Tuning a helical minibinder against CdiI

CdiI from Burkholderiales is an immunity protein that protects its bacterium from a ribonuclease toxin. The site considered here spans strands, loops and helices, and mixes aromatic side chains with several acidic ones.

Target sequence: MAPMKSESTQKVDDHTVCTMTTLPFPVCGLDDPHWVVKSFLNYLYQQGALVRALDHITSRNGYAYNDEYCFFPDPSDPDPVYHFEGVAFGIEGTEEVVVTEDQCWCYVRHAANHYLQTTPSDAAVIADLLKRIDPASQL

Starting binder, 69 residues: SEQKEEALKELRRAIIILRAMLKQGDPEAYPRLERLADILRRGTDDPEFDERFQEGLAWAQAYIRSQNQ

Here is the predicted structure of the unmutated complex.
Amino acid sequence: MAPMKSESTQKVDDHTVCTMTTLPFPVCGLDDPHWVVKSFLNYLYQQGALVRALDHITSRNGYAYNDEYCFFPDPSDPDPVYHFEGVAFGIEGTEEVVVTEDQCWCYVRHAANHYLQTTPSDAAVIADLLKRIDPASQL
Amino acid sequence: SEQKEEALKELRRAIIILRAMLKQGDPEAYPRLERLADILRRGTDDPEFDERFQEGLAWAQAYIRSQNQ
Repeated sequence: MAPMKSESTQKVDDHTVCTMTTLPFPVCGLDDPHWVVKSFLNYLYQQGALVRALDHITSRNGYAYNDEYCFFPDPSDPDPVYHFEGVAFGIEGTEEVVVTEDQCWCYVRHAANHYLQTTPSDAAVIADLLKRIDPASQL
Repeated sequence: SEQKEEALKELRRAIIILRAMLKQGDPEAYPRLERLADILRRGTDDPEFDERFQEGLAWAQAYIRSQNQ
């Protein structure tokens, strides 16, 4: 193995990760149990709909774009489809997955932070949205 | 049967999408509402349709009225 010059060790490390217009999440294989969630957020990002979608999602109202959707439980709704724990994400006619609320927020923060790296002018908007899902701000 | 149960599941998901689009102000909500209402009219002759599906559709229609007043 050829000796490697560490001239790149100047680097900044992982934070120099190129902020090229890549998707928030790598394209997943179907063996990823949460590929539906990642696909949904990637799709919203590609369509320029992420910020609007996160406004609804962080308010726990769910969101739909074409055939992709997410929805939250609602024990007061008479339809038992809303009587579950977690957050449901789906693609109509294909697949649905339920993740925990904490997992949902983890993916949401990841997507929002990726968006900020490509659109820093929206920092105040994103901060306001993420404040809604901060446990401390719920006091 | 399994085919009926799968069809009911898909109809319930269509209601979920419709309700979300209505709250979003998405104009795609209106043709979806029309399509679902047509399915429900045909399904009134099918005693196995879920009454909760009808309640979800009635909710969507009432929501539209409340937004247009």

The binder's first helix lies across the target's Y63, Y69, F71 and Y82, with the acidic D77, D79, E92 and E96 nearby. Each design below changes the best one so far, called the working design. All structures and binding effects here are computed predictions, and none has been measured in an experiment.

1. What does A14K do, given that the binder's A14 only grazes the target's E92? The swap is predicted to be beneficial. Lysine forms a salt bridge with E92, and the binder's R13 gains a hydrogen bond to the target's Y69. A long, positive side chain probably suits an acid that alanine can hardly reach. K14 joins the working design.

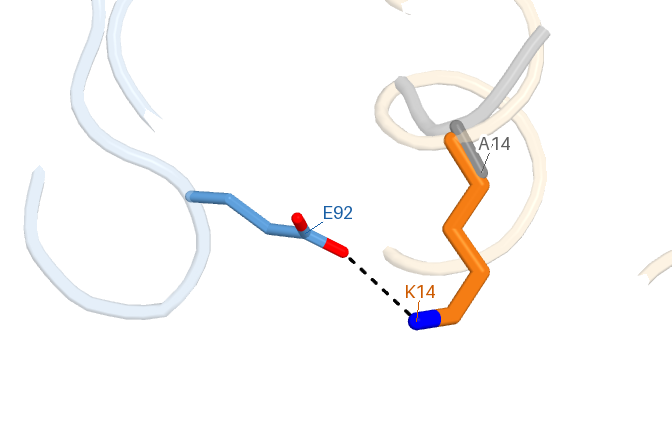
A14K beside the target's E92, with the old side chain in gray, the new one in orange and the target in blue. Only one of the repeated predictions is pictured each time, with dashes for its possible hydrogen bonds; a bond that most other predictions lack is treated as absent in the text.

2. What if K14V replaces that bridge to E92, while I39Y changes a second-helix residue with no steady target contact? This design is predicted to bind more weakly. Valine only brushes E92, Y39 makes no lasting contact, and the binder's E10 now sits near E92, acid beside acid. Losing the lysine is the likely cost, although the binder's R32 picks up a bridge to E92 and I39Y may also contribute. Neither swap is kept.

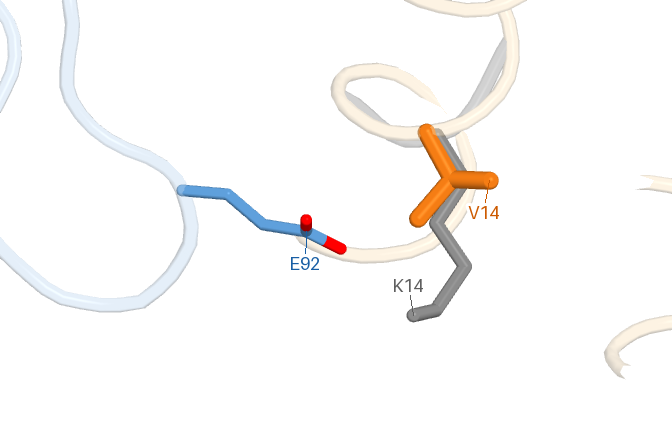
K14V next to the target's E92.

3. Does E55M matter, at a third-helix position that has no consistent contact with the target? It is predicted to be neutral. Methionine finds no steady partner in this design either, which may be why little changes. The working design keeps E55.

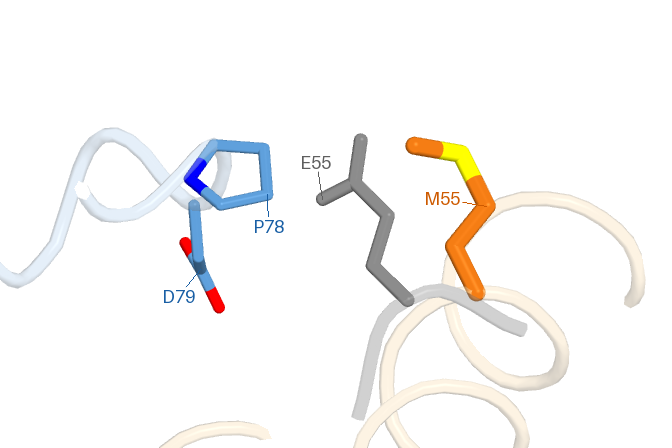
E55M with the target's P78 and D79.

4. How does E55L, at that same position, fare alongside R32Y, where the binder's arginine lightly touches the target's N66 and D67? The pair is predicted to be strongly deleterious and is dropped. The binder can no longer be placed reliably on the target, so there are no new contacts to read. The sparse original contacts do not explain so large a loss.

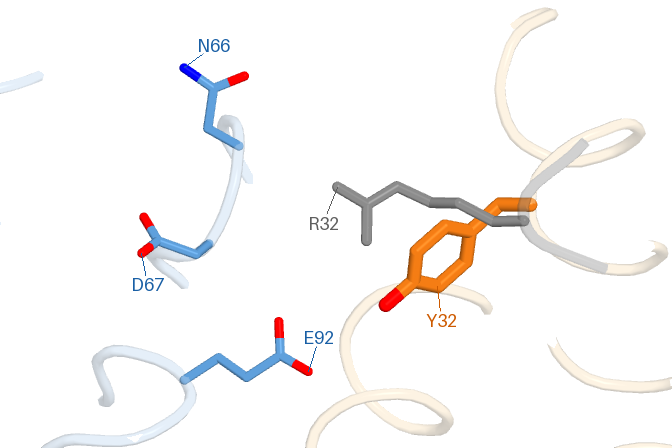
R32Y near the target's N66, D67 and E92.

5. What comes of combining I17V and K23E? The binder's I17 rests against the target's A64, D67, Y69 and E92, while K23 just reaches the target's H56. Predicted binding is much weaker, with no dependable pose, and the working design stands. Valine may leave a gap, and glutamate adds negative charge against an acidic target, but the two effects cannot be separated.

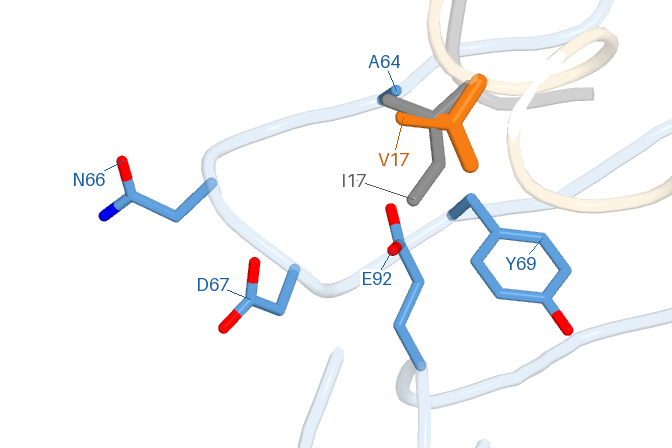
I17V among the target's A64, N66, D67, Y69 and E92.

6. What about R52I in the binder's third helix? This arginine lies against the target's D79 and P80 in the starting model, but has no steady contact in the working design. The new design is predicted to bind more tightly, and I52 is carried forward. Isoleucine makes no stable target contact, and the binder's I16 loses its packing against Y69, so the contacts do not account for the gain.

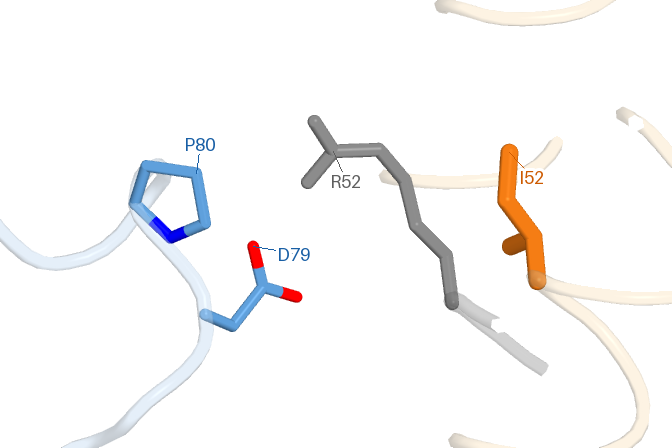
The binder's R52I with the target's D79 and P80.

7. What happens when M21L is paired with E55M? The binder's M21 touches the target's A64 and N66, while E55 still lacks a regular partner. Together the swaps are predicted to be beneficial, and both enter the working design. L21 keeps only the A64 contact, and M55 now settles against the target's P78 and D79. Elsewhere, the binder's K23 meets the target's N61, and R32 loses a hydrogen bond to the N66 backbone. The added third-helix packing may help, though this design alone cannot assign the credit.

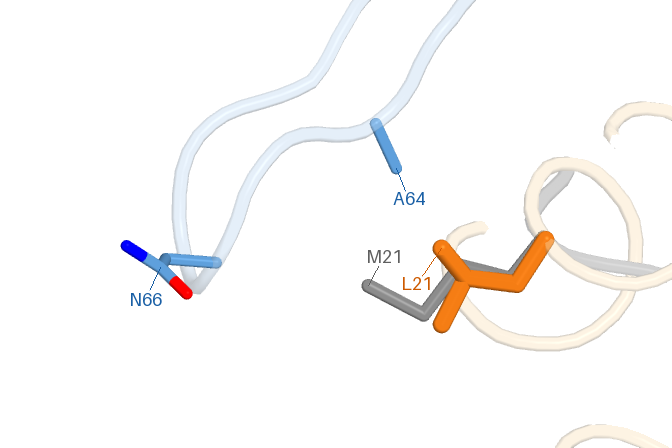
M21L beside the target's A64 and N66.

8. How does the site respond to I17H, which replaces the isoleucine lying against the target's Y69 and E92? The swap is predicted to be strongly deleterious and is set aside. No convincing bound arrangement emerges. Histidine's flat, polar ring is probably a poor substitute for a branched hydrocarbon in this space.

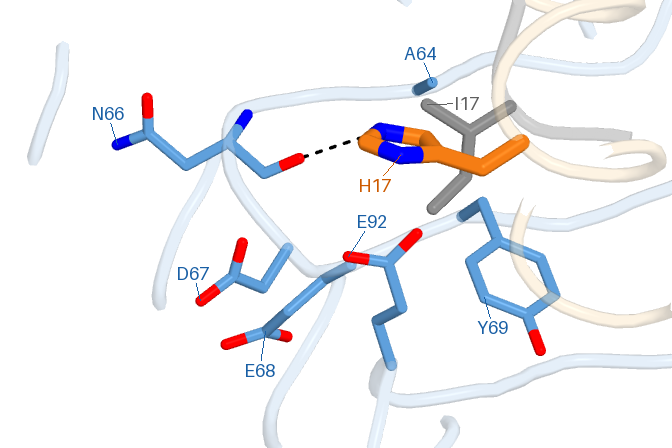
I17H with nearby target residues, including A64, Y69 and E92.

9. What do two aromatic swaps, R13Y and A20W, bring? The binder's R13 packs and hydrogen-bonds with the target's Y69 and forms a salt bridge with E96, while A20 sits against the target's Y63. This design is predicted to bind far more weakly, its placement is uncertain, and it is not kept. Tyrosine cannot supply arginine's charge, and tryptophan may be too large for alanine's space. Either could be responsible.

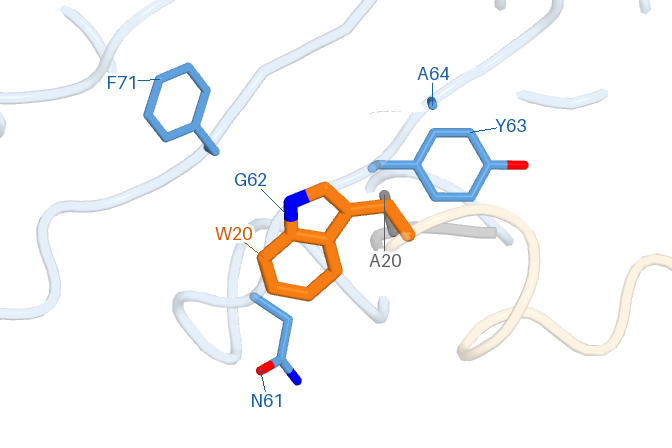
A20W among the target's N61, G62, Y63, A64 and F71.

10. And what of I16Y with W59Y? The binder's I16 nestles among the target's Y69, F71 and Y82, whereas W59 only skims D77. The predicted effect is strongly deleterious, so both are discarded. Y16 keeps F71 and Y82 but loses Y69, and the binder's A20 and K23 lose their contacts with Y63 and N61. Y59 gains hydrogen bonds to the target's D74 and S76 and lies against D77 and P78. One reading is that the larger residue at 16 unseats the first helix, at a cost those new contacts cannot repay.

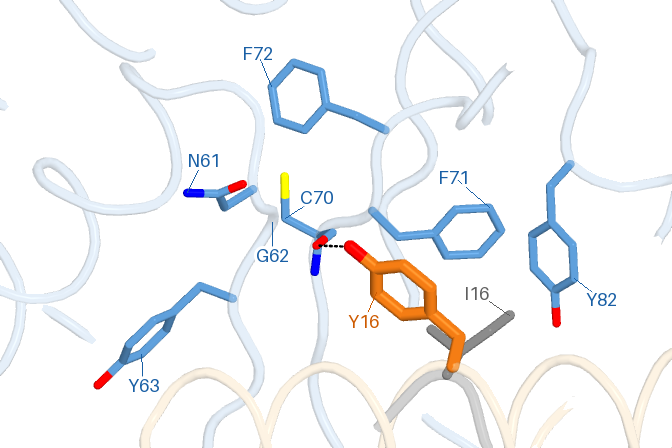
I16Y with surrounding target residues, including Y63, F71 and Y82.

11. Where do R12K and A20I lead? The binder's R12 forms a salt bridge with the target's D79 and touches V81, and A20 meets Y63. Binding is predicted to be much weaker, leaving the working design unchanged. K12 scarcely reaches D79, while I20 touches both Y63 and A64. Lysine keeps the charge but lacks arginine's reach and broad tip, and isoleucine may crowd a close approach. The share of each is unknown.

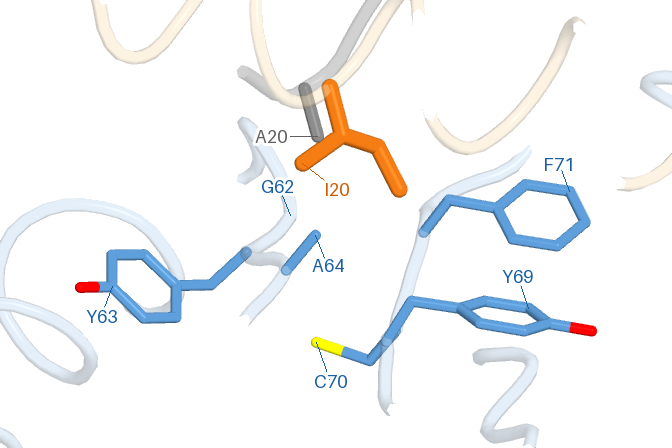
A20I with target residues including Y63, A64, Y69 and F71.

12. What does M55E do on its own, restoring glutamate where the binder's methionine lies on the target's P78 and D79? It is predicted to be strongly deleterious, so M55 stays. The packing gives way to a negative charge close to D79, and the binder's K23 loses its hold on N61. Repulsion and lost packing are plausible causes. Since the same two residues are about equivalent in design 3, the preference seems to depend on the surrounding binder, which now carries L21 and I52.

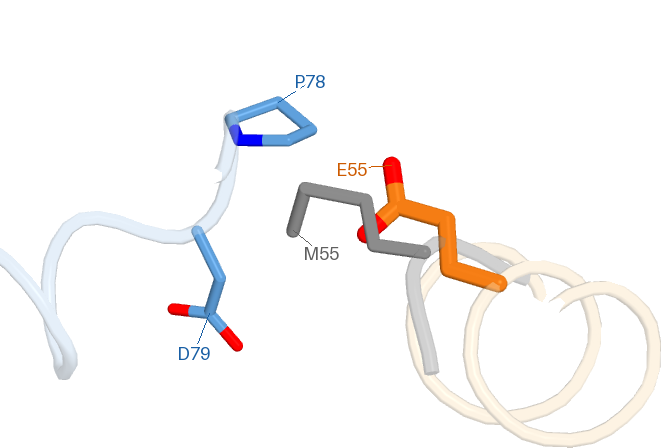
M55E beside the target's P78 and D79.

13. How do K14N and Q24V play out? The binder's K14 pairs with E92, while Q24 leans on the target's H56 and Y63 and hydrogen-bonds to the A64 backbone and, through its own backbone, to the target's R52. The design is predicted to bind far more weakly and is dropped. N14 makes a hydrogen bond to E92 in place of the salt bridge, and V24 keeps the packing but neither hydrogen bond. The binder's R13 and K23 also lose polar contacts, although R32 gains some. A weakened polar network along the first helix is a likely cause, with neither swap isolated.

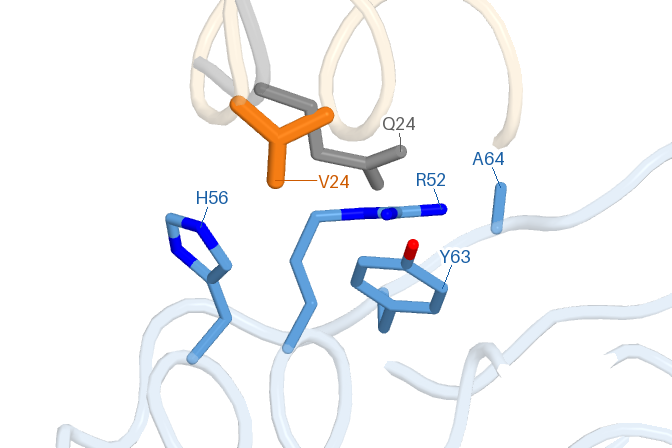
Q24V with the target's R52, H56, Y63 and A64.

14. What is the effect of I17N, a swap of similar size where the binder meets the target's Y69 and E92? It is predicted to be strongly deleterious, and I17 remains. Asparagine hydrogen-bonds to E92 and the N66 backbone but no longer touches Y69. The binder's R13 also loses its hydrogen bond to Y69 and its bridge to E96. Nonpolar packing here appears to be worth more than the new hydrogen bonds, perhaps because a polar group must shed water to make them.

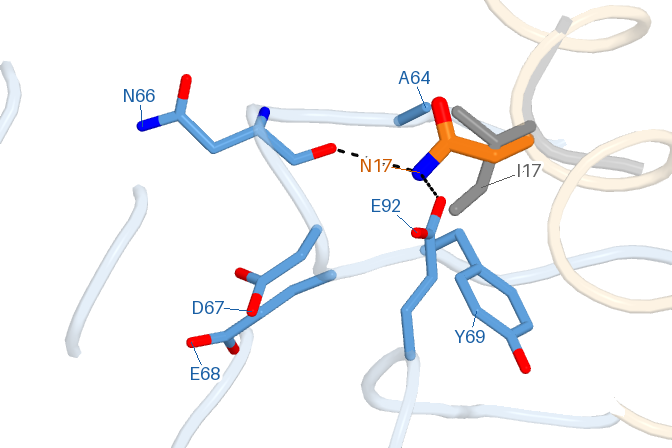
I17N with target residues including N66, Y69 and E92.

15. What does R19Q change? The binder's R19 forms a salt bridge with the target's D77, and both rests on and hydrogen-bonds to Y82. Much weaker binding is predicted, without a trustworthy pose, and the swap is left out. Glutamine is shorter and uncharged, so it probably cannot serve both the acid and the ring as arginine does.

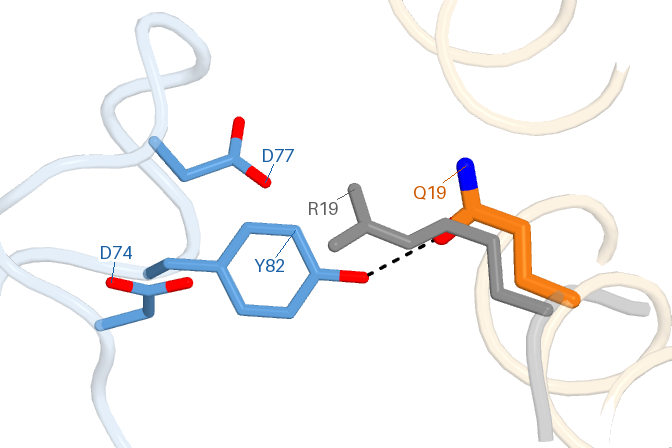
R19Q near the target's D74, D77 and Y82.

16. What if I17S and R19N come together, altering the binder's contacts with Y69 and E92 and with D77 and Y82? The combination is predicted to be strongly deleterious and is not adopted. The binder's position is too uncertain to describe. The result fits the single swaps at both positions, suggesting that short polar side chains replace neither isoleucine's packing nor arginine's charge.

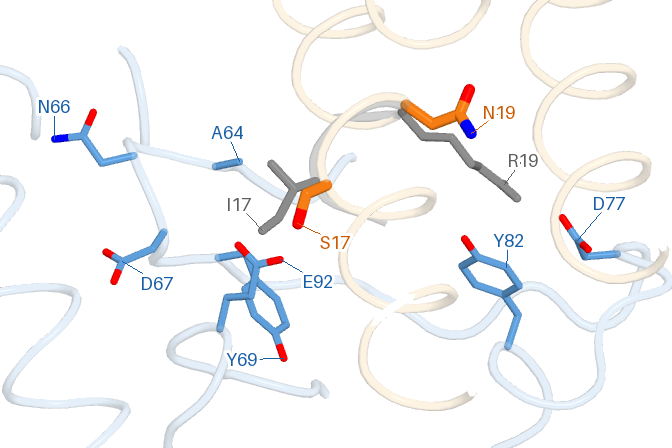
I17S and R19N laid onto the earlier design's pose, with target residues including Y69, D77, Y82 and E92.

17. What follows from E10I and F53A? The binder's E10 makes glancing contact with the target's E92, and F53 has no steady target partner. This design is predicted to bind more tightly and becomes the working design. Neither new residue makes a lasting target contact, so the contacts offer little explanation. Removing an acid near E92 may ease repulsion, but F53A could also matter.

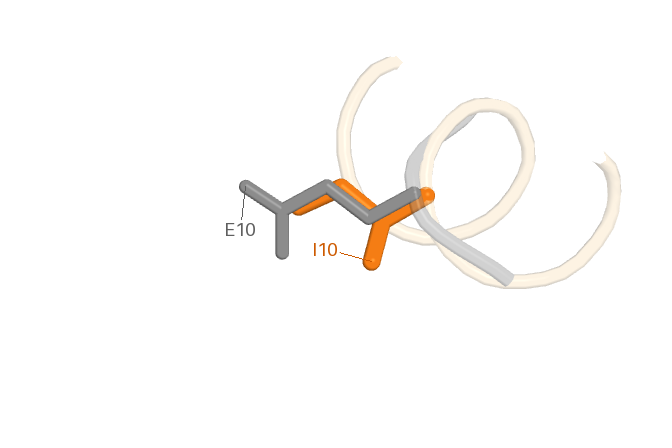
E10I, with no target residue close enough to be drawn.

Design 17 is the best overall. It carries E10I, A14K, M21L, R52I, F53A and E55M, has a confidently modelled interface, and is predicted to bind far more tightly than the start.

Final sequence: SEQKEEALKILRRKIIILRALLKQGDPEAYPRLERLADILRRGTDDPEFDEIAQMGLAWAQAYIRSQNQ

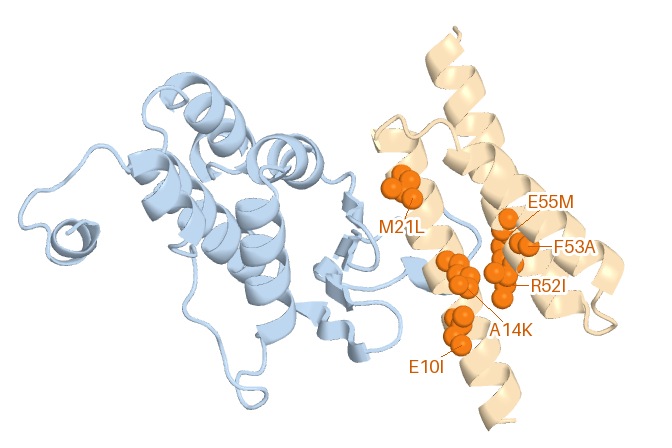
The final complex, with the target in pale blue, the binder in pale orange and the side chains that differ from the start as orange spheres.

The predictions favor a binder whose first helix presents closely fitted nonpolar side chains to the target's aromatic surface: I16 against F71, V81 and Y82, I17 against Y69, and a small A20 against Y63, with L21 alongside on A64. The evidence is clearest for isoleucine at 17, since the larger residues at 16 and 20 appear only in paired swaps.

Around that core, they favor long, positive side chains facing the target's acids: the binder's R12 with D79, R13 with E96, K14 with E92 and R19 with D77. Single swaps support the last two. The binder's K23 and Q24 add hydrogen bonds at the end of the helix, and methionine is preferred at 55 once that position meets the target's P78 and D79. The models argue against polar residues at 17, extra bulk at 16 or 20, shortening or neutralizing the salt-bridging side chains, and placing a binder acid close to one of the target's own.